The binder covered a patch of a DUF4406 domain-containing protein from Eubacteriales, made up of one face of a helix, the loop leading into it and the neighbouring strands. The patch offered exposed hydrophobic side chains bordered by glutamines and lysines. All structures and binding changes described here came from computation, and none was measured at the bench.

Target sequence: MNKLIYVCSPYRGDIETNAKNAREYCRRIVAEGNIPIAPHLLFPQFMDDNIDAERERAMEMNLEIMRHSDEVRVFGGQISIGMWQEMKAAKELGVPVVQEGNK

Starting binder, a 69-residue minibinder: QSKPLSPAQAKALRDAQQSLLYALADSNKTEDEVKDEARKLLKIAKEVYKETGNETVKEWIDHLEKYLN

At the start, the binder's first helix ran from target Q78 and I79 across M87 to V97 and Q99. The loop after it hydrogen-bonded to target K91, and the third helix lay over target I81 and W84. Each mutant was made from the running best and compared with it.

## Mutant 1: R14Q

R14, in the binder's first helix, rested against target Q78. The swap was predicted to be neutral and was not kept. Glutamine touched the same residue, suggesting that this contact needed neither arginine's charge nor its length.

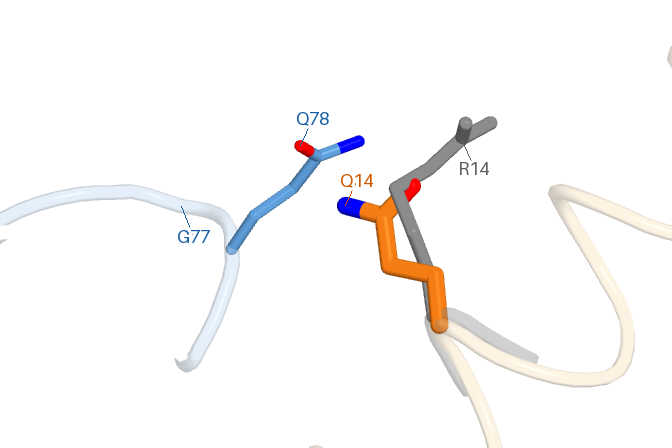
R14Q beside target G77 and Q78, with the old side chain in gray, the new one in orange and target residues in blue. Only one of the repeated predictions is pictured each time, with dashes for its possible hydrogen bonds; the discussion ignores those that don't recur across predictions.

## Mutant 2: L21H

Binder L21, further along that helix, sat among target I79, M87 and Q99. Predicted affinity hardly moved, so leucine stayed. Histidine kept those contacts, reached target V74 and hydrogen-bonded to Q99. The site apparently accepted some polarity, though the extra contacts brought no clear gain.

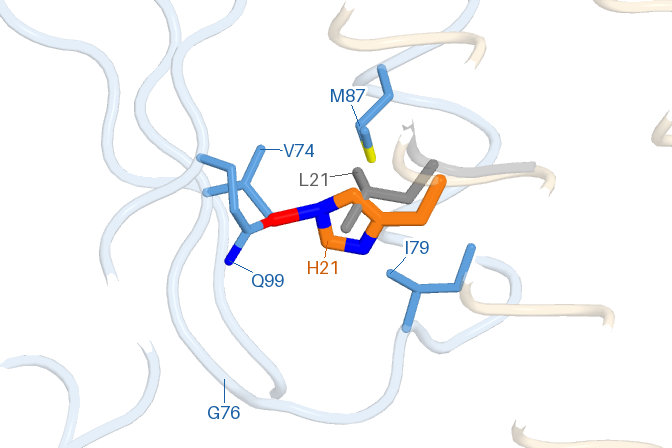
L21H with target V74, G76, I79, M87 and Q99.

## Mutant 3: L21S/K29Q/W60Y

Besides L21, this changed binder K29, which made a backbone hydrogen bond to target K91, and W60, which lay in the third helix against target I79, S80, I81 and W84. The combination was predicted to be strongly deleterious and was dropped. No reliable binding arrangement emerged. Shrinking two well-packed side chains plausibly removed too much surface, but no single swap could be blamed.

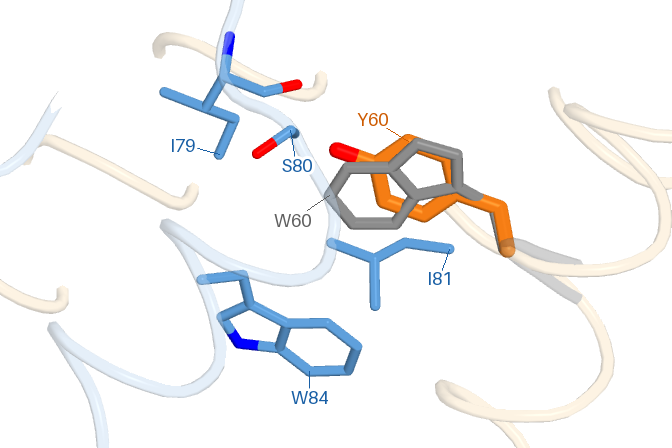
W60Y, overlaid on the earlier pose, with target I79, S80, I81 and W84.

## Mutant 4: L64Q

L64, in the binder's third helix, touched target W84. The swap was predicted to be harmless, though without benefit, and leucine was retained. Glutamine still lay against the indole ring, so this position did not seem to require a purely hydrophobic side chain.

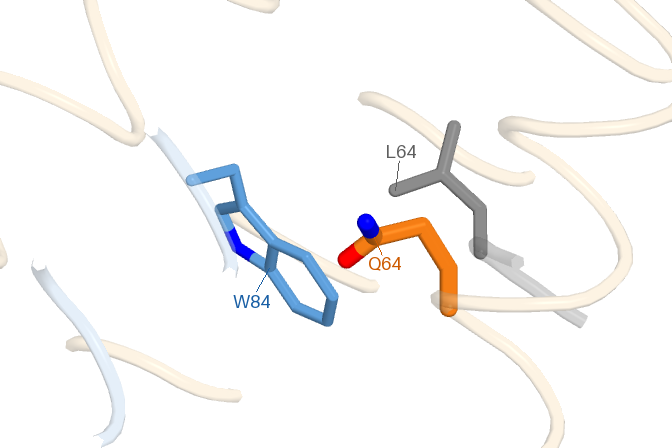
L64Q next to target W84.

## Mutant 5: L24Q/W60G

Binder L24 packed against M87 and K88 on the target helix, while W60 covered the target from I79 to W84. The modelled interaction got much weaker, and the mutant was discarded. Its placement on the target was uncertain. Glycine removed the whole indole and can destabilise a helix, while glutamine made a greasy contact polar; either could have contributed.

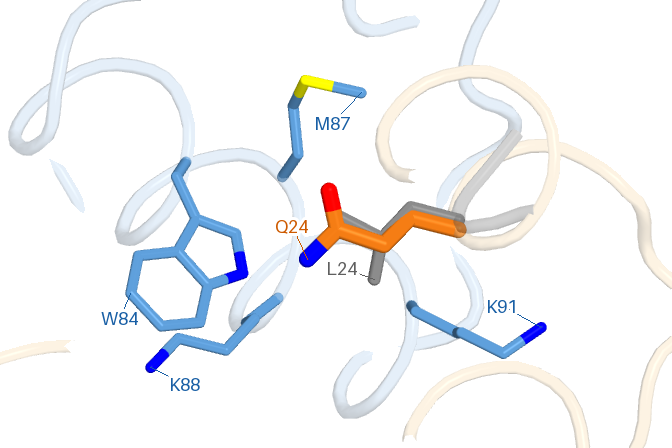
L24Q, overlaid on the earlier pose, with target W84, M87, K88 and K91.

## Mutant 6: Q17K/L21K

Binder Q17 only grazed target Q78 and I79, and L21, a turn away, contacted I79, M87 and Q99. Predicted affinity increased, and this mutant became the running best. K17 settled against I79. K21 kept leucine's contacts and added hydrogen bonds to the backbone of target G76 and G77. Lysine probably suited this spot because its hydrocarbon stem could pack while its amino group reached the loop's carbonyls, although neither swap was tested alone.

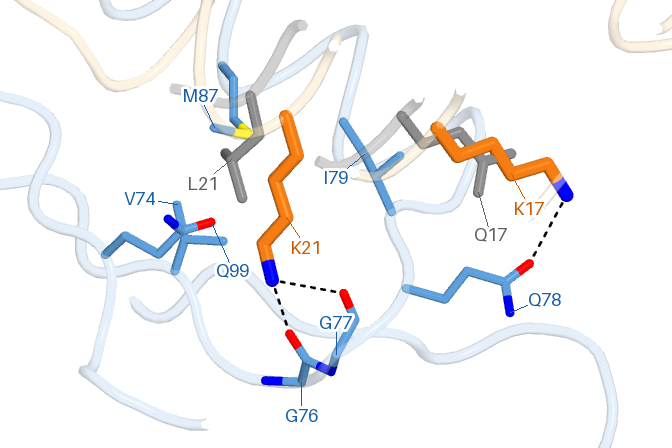
Q17K and L21K with target V74, G76, G77, Q78, I79, M87 and Q99.

## Mutant 7: K17V/Y22L/L64W

Binder K17 leaned on target I79, Y22 on Q99 and L64 on W84. Together the swaps were expected to reduce affinity sharply, and none was kept. The mutant had no dependable pose from which to read contacts. Valine may have been too short to reach the target loop, or tryptophan too bulky beside W84.

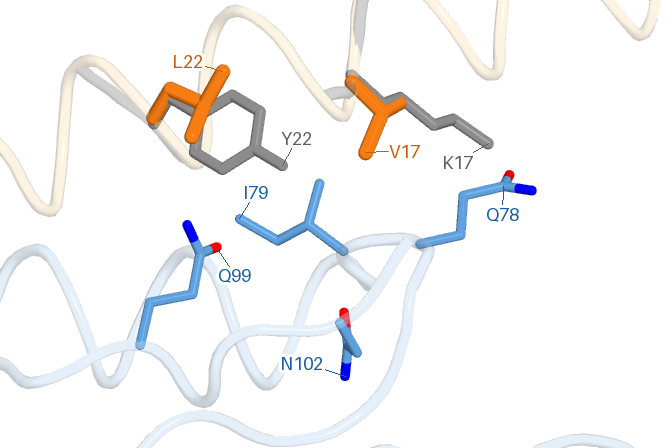
K17V and Y22L, overlaid on the earlier pose, with target Q78, I79, Q99 and N102.

## Mutant 8: R14S

Binder R14 still lay against target Q78. The modelled interaction was essentially unchanged, and arginine remained. Serine hydrogen-bonded to Q78 instead. With glutamine also tolerated, this looked like a peripheral site where polar side chains of quite different sizes served equally.

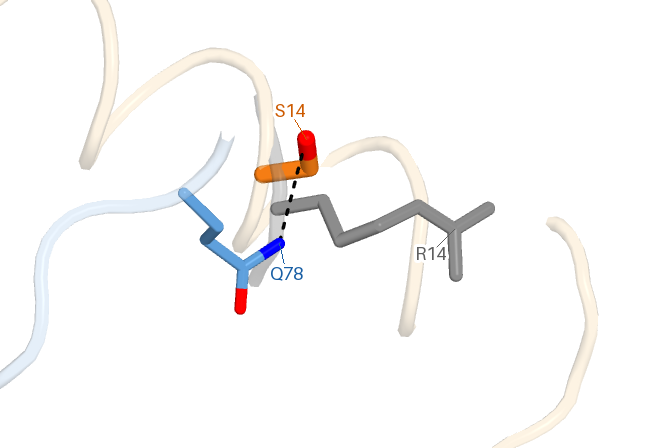
R14S next to target Q78.

## Mutant 9: Y22E

Y22, in the binder's first helix, packed against target Q99. The swap was predicted to be beneficial and joined the running best. Glutamate scarcely reached Q99, so the contacts did not explain the gain. The aromatic ring was evidently dispensable.

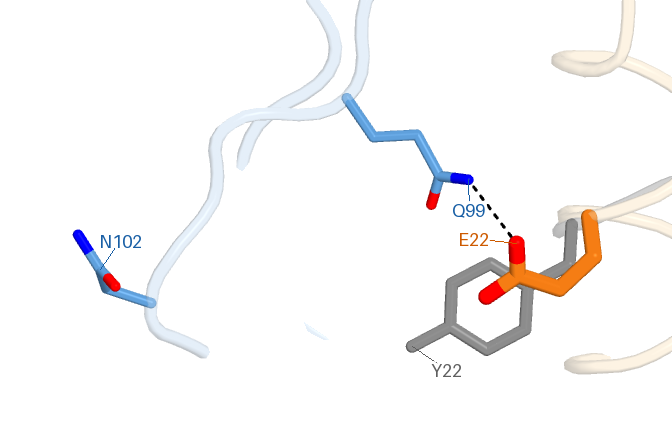
Y22E with target Q99 and N102.

## Mutant 10: A12L/A25S/A38D

Binder A12 in the first helix and A38 in the second had no consistent contact with the target, while A25 by now touched target Q99. The trio was expected to enhance affinity, and all three swaps were carried forward.

S25 packed against target V97 and Q99 and hydrogen-bonded to Q99. D38 accepted a hydrogen bond from target W84, and L12 stayed clear of the interface. The new polar bonds may have outweighed the contacts lost from binder K21 to M87, L24 to W84 and K29 to K91, but the credit could not be divided.

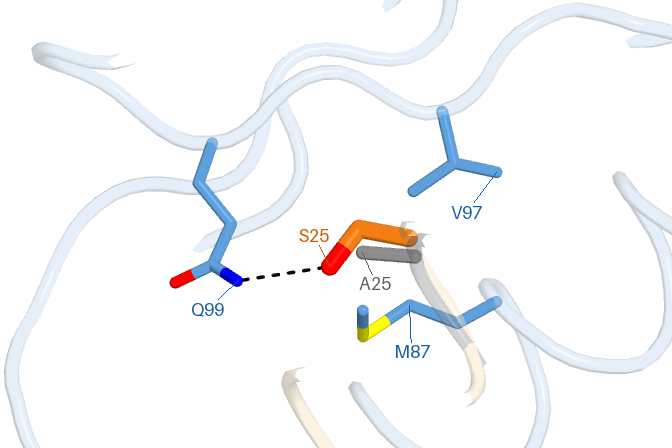
A25S with target M87, V97 and Q99.

## Mutant 11: K21F/Y67F

Binder K21 bonded to the backbone of target G76 and G77 and touched I79 and Q99. Y67, in the third helix, lay on target W84 and K88. Predicted affinity decreased steeply, and the running best stood.

F67 kept tyrosine's packing partners. F21 contacted target V74, I79, M87 and Q99 but could not hydrogen-bond to the loop. Binder R14 and K17 lost their contacts with Q78, and S25 left V97. The loss of the lysine's anchor seemed the likelier cause, though it was not isolated.

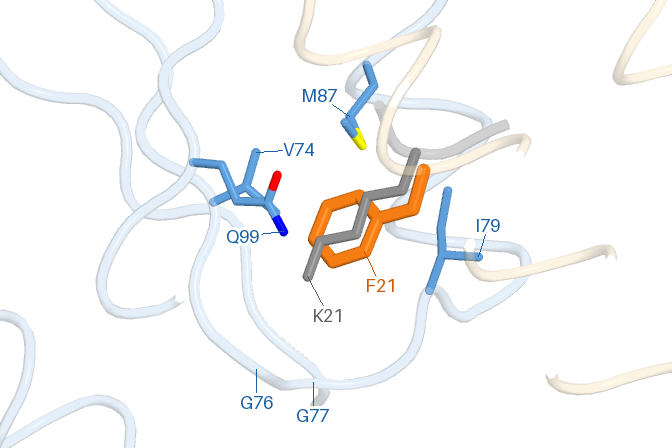
K21F with target V74, G76, G77, I79, M87 and Q99.

## Mutant 12: E59W

In the running best, E59 of the third helix formed a salt bridge with target R12 and touched I81. The swap was predicted to be harmful and was rejected. Tryptophan still packed on I81 but gave up the salt bridge, which suggested that charge pairing mattered more here than added hydrophobic surface.

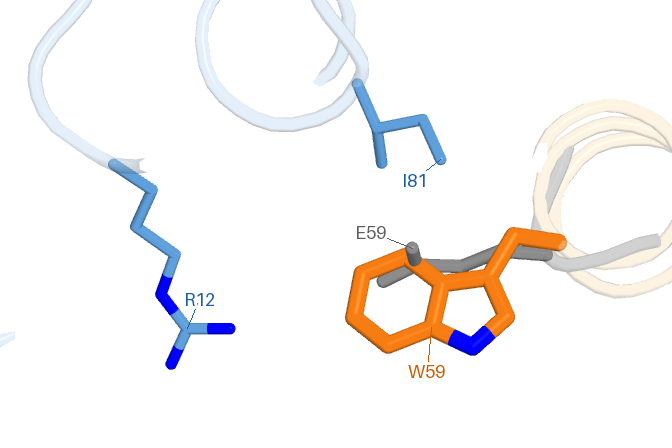
E59W with target R12 and I81.

## Mutant 13: S25Y

Binder S25 sat against target V97 and Q99, hydrogen-bonding to the latter. With tyrosine the modelled interaction became far weaker, so serine stayed. The ring spread over target V74, M87, V97, V98 and Q99, but the hydrogen bond disappeared, as did packing of binder R14 on Q78, K21 on Q99 and H63 on W84. A large residue here probably wedged the binder out of its seat.

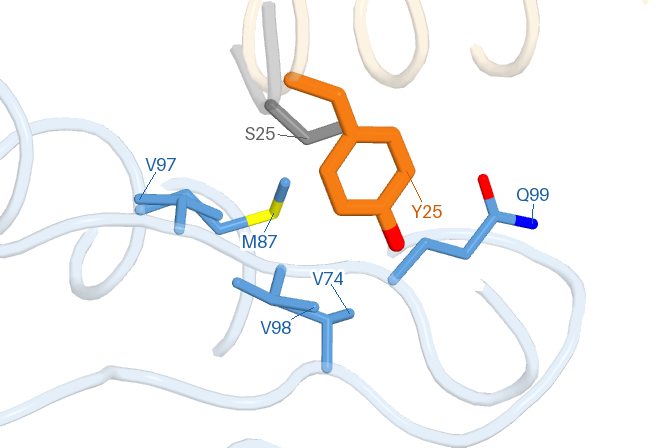
S25Y with target V74, M87, V97, V98 and Q99.

## Mutant 14: K17I/E59K/L64F

Binder K17 now hydrogen-bonded to target Q78 as well as touching I79. E59 paired with target R12 and touched I81, and L64 lay on W84. The set was predicted to be highly deleterious and was not adopted.

I17 and K59 only brushed I79 and I81, respectively, while F64 stayed on W84. Binder R14 left Q78, and binder E31 came close to the like-charged target E92. New backbone hydrogen bonds from binder K21 to Q99 and K29 to K91 did not compensate. Losing the bond to Q78 and reversing the charge facing R12 were both plausible causes.

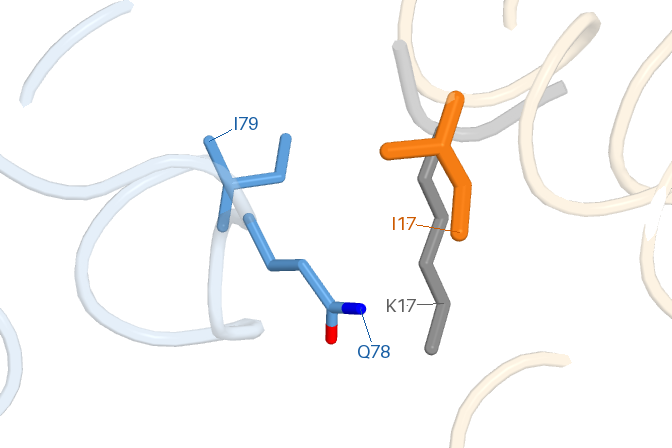
K17I with target Q78 and I79.

## Mutant 15: L24R/L64V

Binder L24 contacted target M87 and K88, and L64 contacted W84. A large drop in predicted affinity followed, and both leucines were retained. The binder could not be placed with confidence. Arginine would have brought bulk and positive charge close to target K88 and K91, and valine favours helices less than leucine does, so either swap may have mattered.

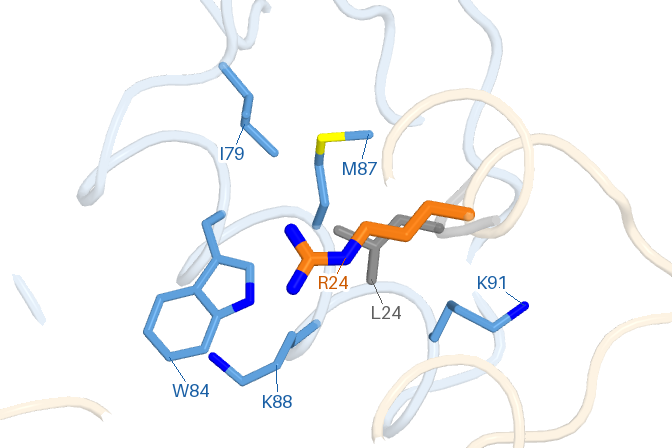
L24R, overlaid on the earlier pose, with target I79, W84, M87, K88 and K91.

## Mutant 16: K17Q/D38S

Binder K17 hydrogen-bonded to target Q78 and touched I79, while D38 hydrogen-bonded to W84. The pair was expected to reduce affinity and was set aside. Q17 kept only the I79 packing, and S38 made no lasting contact. Binder K21 regained M87 and K29 regained K91, but E31 again approached target E92. The result suggested that at least one of the lost hydrogen bonds was useful.

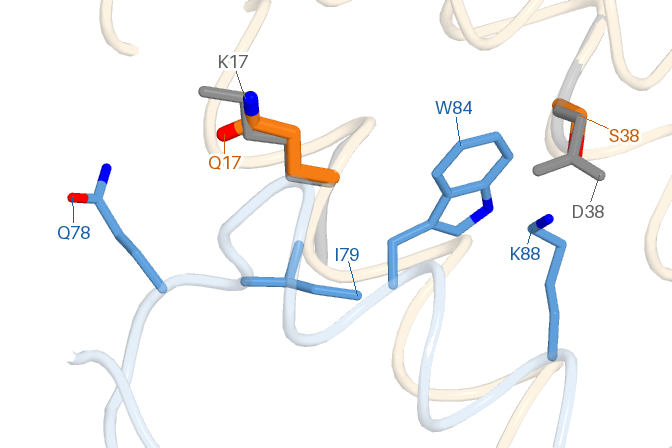
K17Q and D38S with target Q78, I79, W84 and K88.

## Mutant 17: K17R/K21E/D26L

Binder K17 and K21 held the target loop from G76 to I79, and D26, just past the first helix, made a backbone hydrogen bond to target K91. These swaps were predicted to be very harmful and were abandoned. No trustworthy pose was obtained. Glutamate at 21 could not have donated hydrogen bonds to the loop's carbonyls, making it a reasonable suspect, though the other swaps were not cleared.

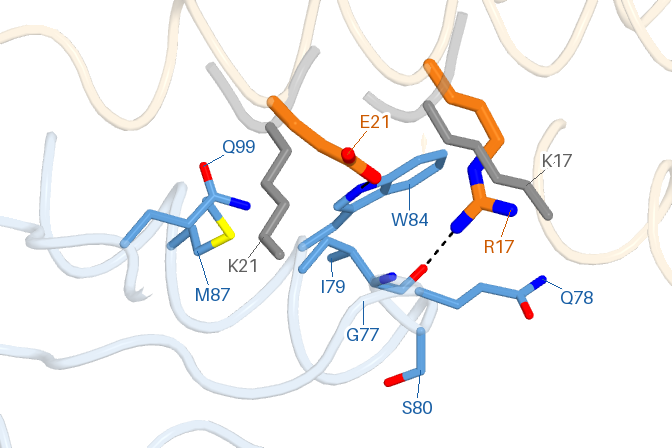
K21E and K17R, overlaid on the earlier pose, with target G77, Q78, I79, S80, W84, M87 and Q99.

## Mutant 18: S27W/Y67W

S27, in the binder's loop, was in marginal contact with target K91, and Y67 lay on W84 and K88. The net effect was predicted to be neutral, leaving the running best unchanged. W27 reached target G94, and W67 kept tyrosine's partners. Binder K29 regained its bond to K91, while S25 slipped off V97. Both sites appeared to have room for a large ring, with no clear reward.

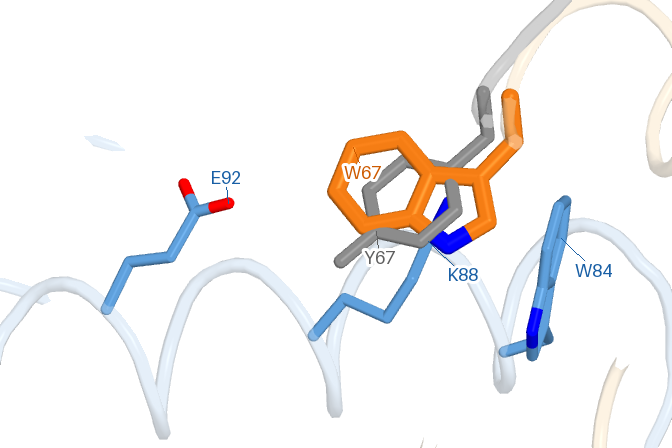
Y67W with target W84, K88 and E92.

## Mutant 19: K21N/S25F

Binder K21 bonded to target G76 and G77 and touched I79 and Q99, while S25 touched V97 and bonded to Q99. The modelled interaction weakened greatly, and neither swap was kept.

N21 made only glancing contact with target I79, M87 and Q99. F25 covered the same residues that tyrosine had. Binder K17 lost its bond to Q78, W60 left I79 and H63 left W84. Since S25Y alone had done comparable predicted damage, bulk at 25 may have been enough, with the shorter residue at 21 possibly adding to it.

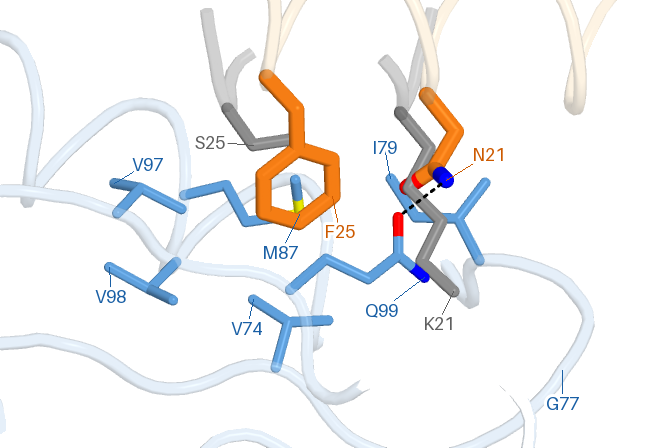
S25F and K21N with target V74, G77, I79, M87, V97, V98 and Q99.

## What the predictions favored

The best design overall was mutant 10, which carried A12L/Q17K/L21K/Y22E/A25S/A38D relative to the start. Its predicted binding was far stronger than the starting binder's, and its interface was modelled with confidence.

Final binder: QSKPLSPAQAKLLRDAKQSLKEALSDSNKTEDEVKDEDRKLLKIAKEVYKETGNETVKEWIDHLEKYLN

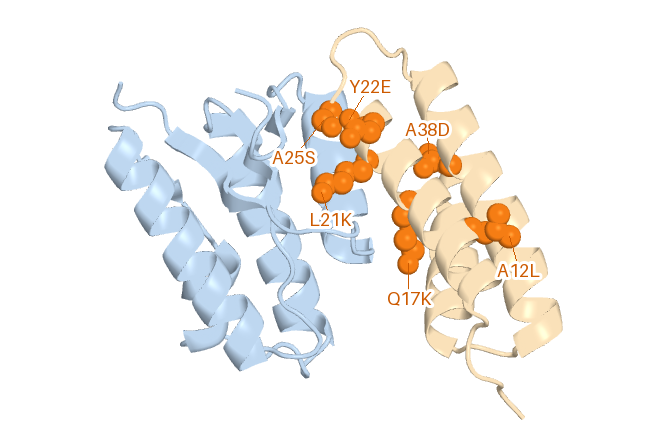
The final complex, with the target in pale blue, the binder in pale orange and side chains that differ from the start as orange spheres.

The predictions favored a hydrophobic centre on the target helix, with binder L20, W60, H63, L64 and Y67 around target W84, and L24 on M87 and K88. Every mutant that replaced L24 or W60 fared much worse, although those swaps always came with others. Position 64 tolerated glutamine, and 67 appeared to accept a larger aromatic ring.

Around that centre, they favored well-placed polar groups: long lysines at binder 17 and 21 for the target's G76 to I79 loop, a small serine at 25 for Q99, aspartate at 38 for W84, and glutamate at 59 for R12. Binder D26 kept its backbone bond to K91. Glutamate was preferred to tyrosine at 22 for unclear reasons, and 14 accepted both polar replacements tried.

The clearest things to avoid were a bulky ring at 25 and loss of the negative charge at 59. Combined swaps also argued against short, β-branched residues at 17 and against giving up the hydrogen bonds from 21 to the loop. On this surface, touching more target residues did not by itself raise predicted affinity.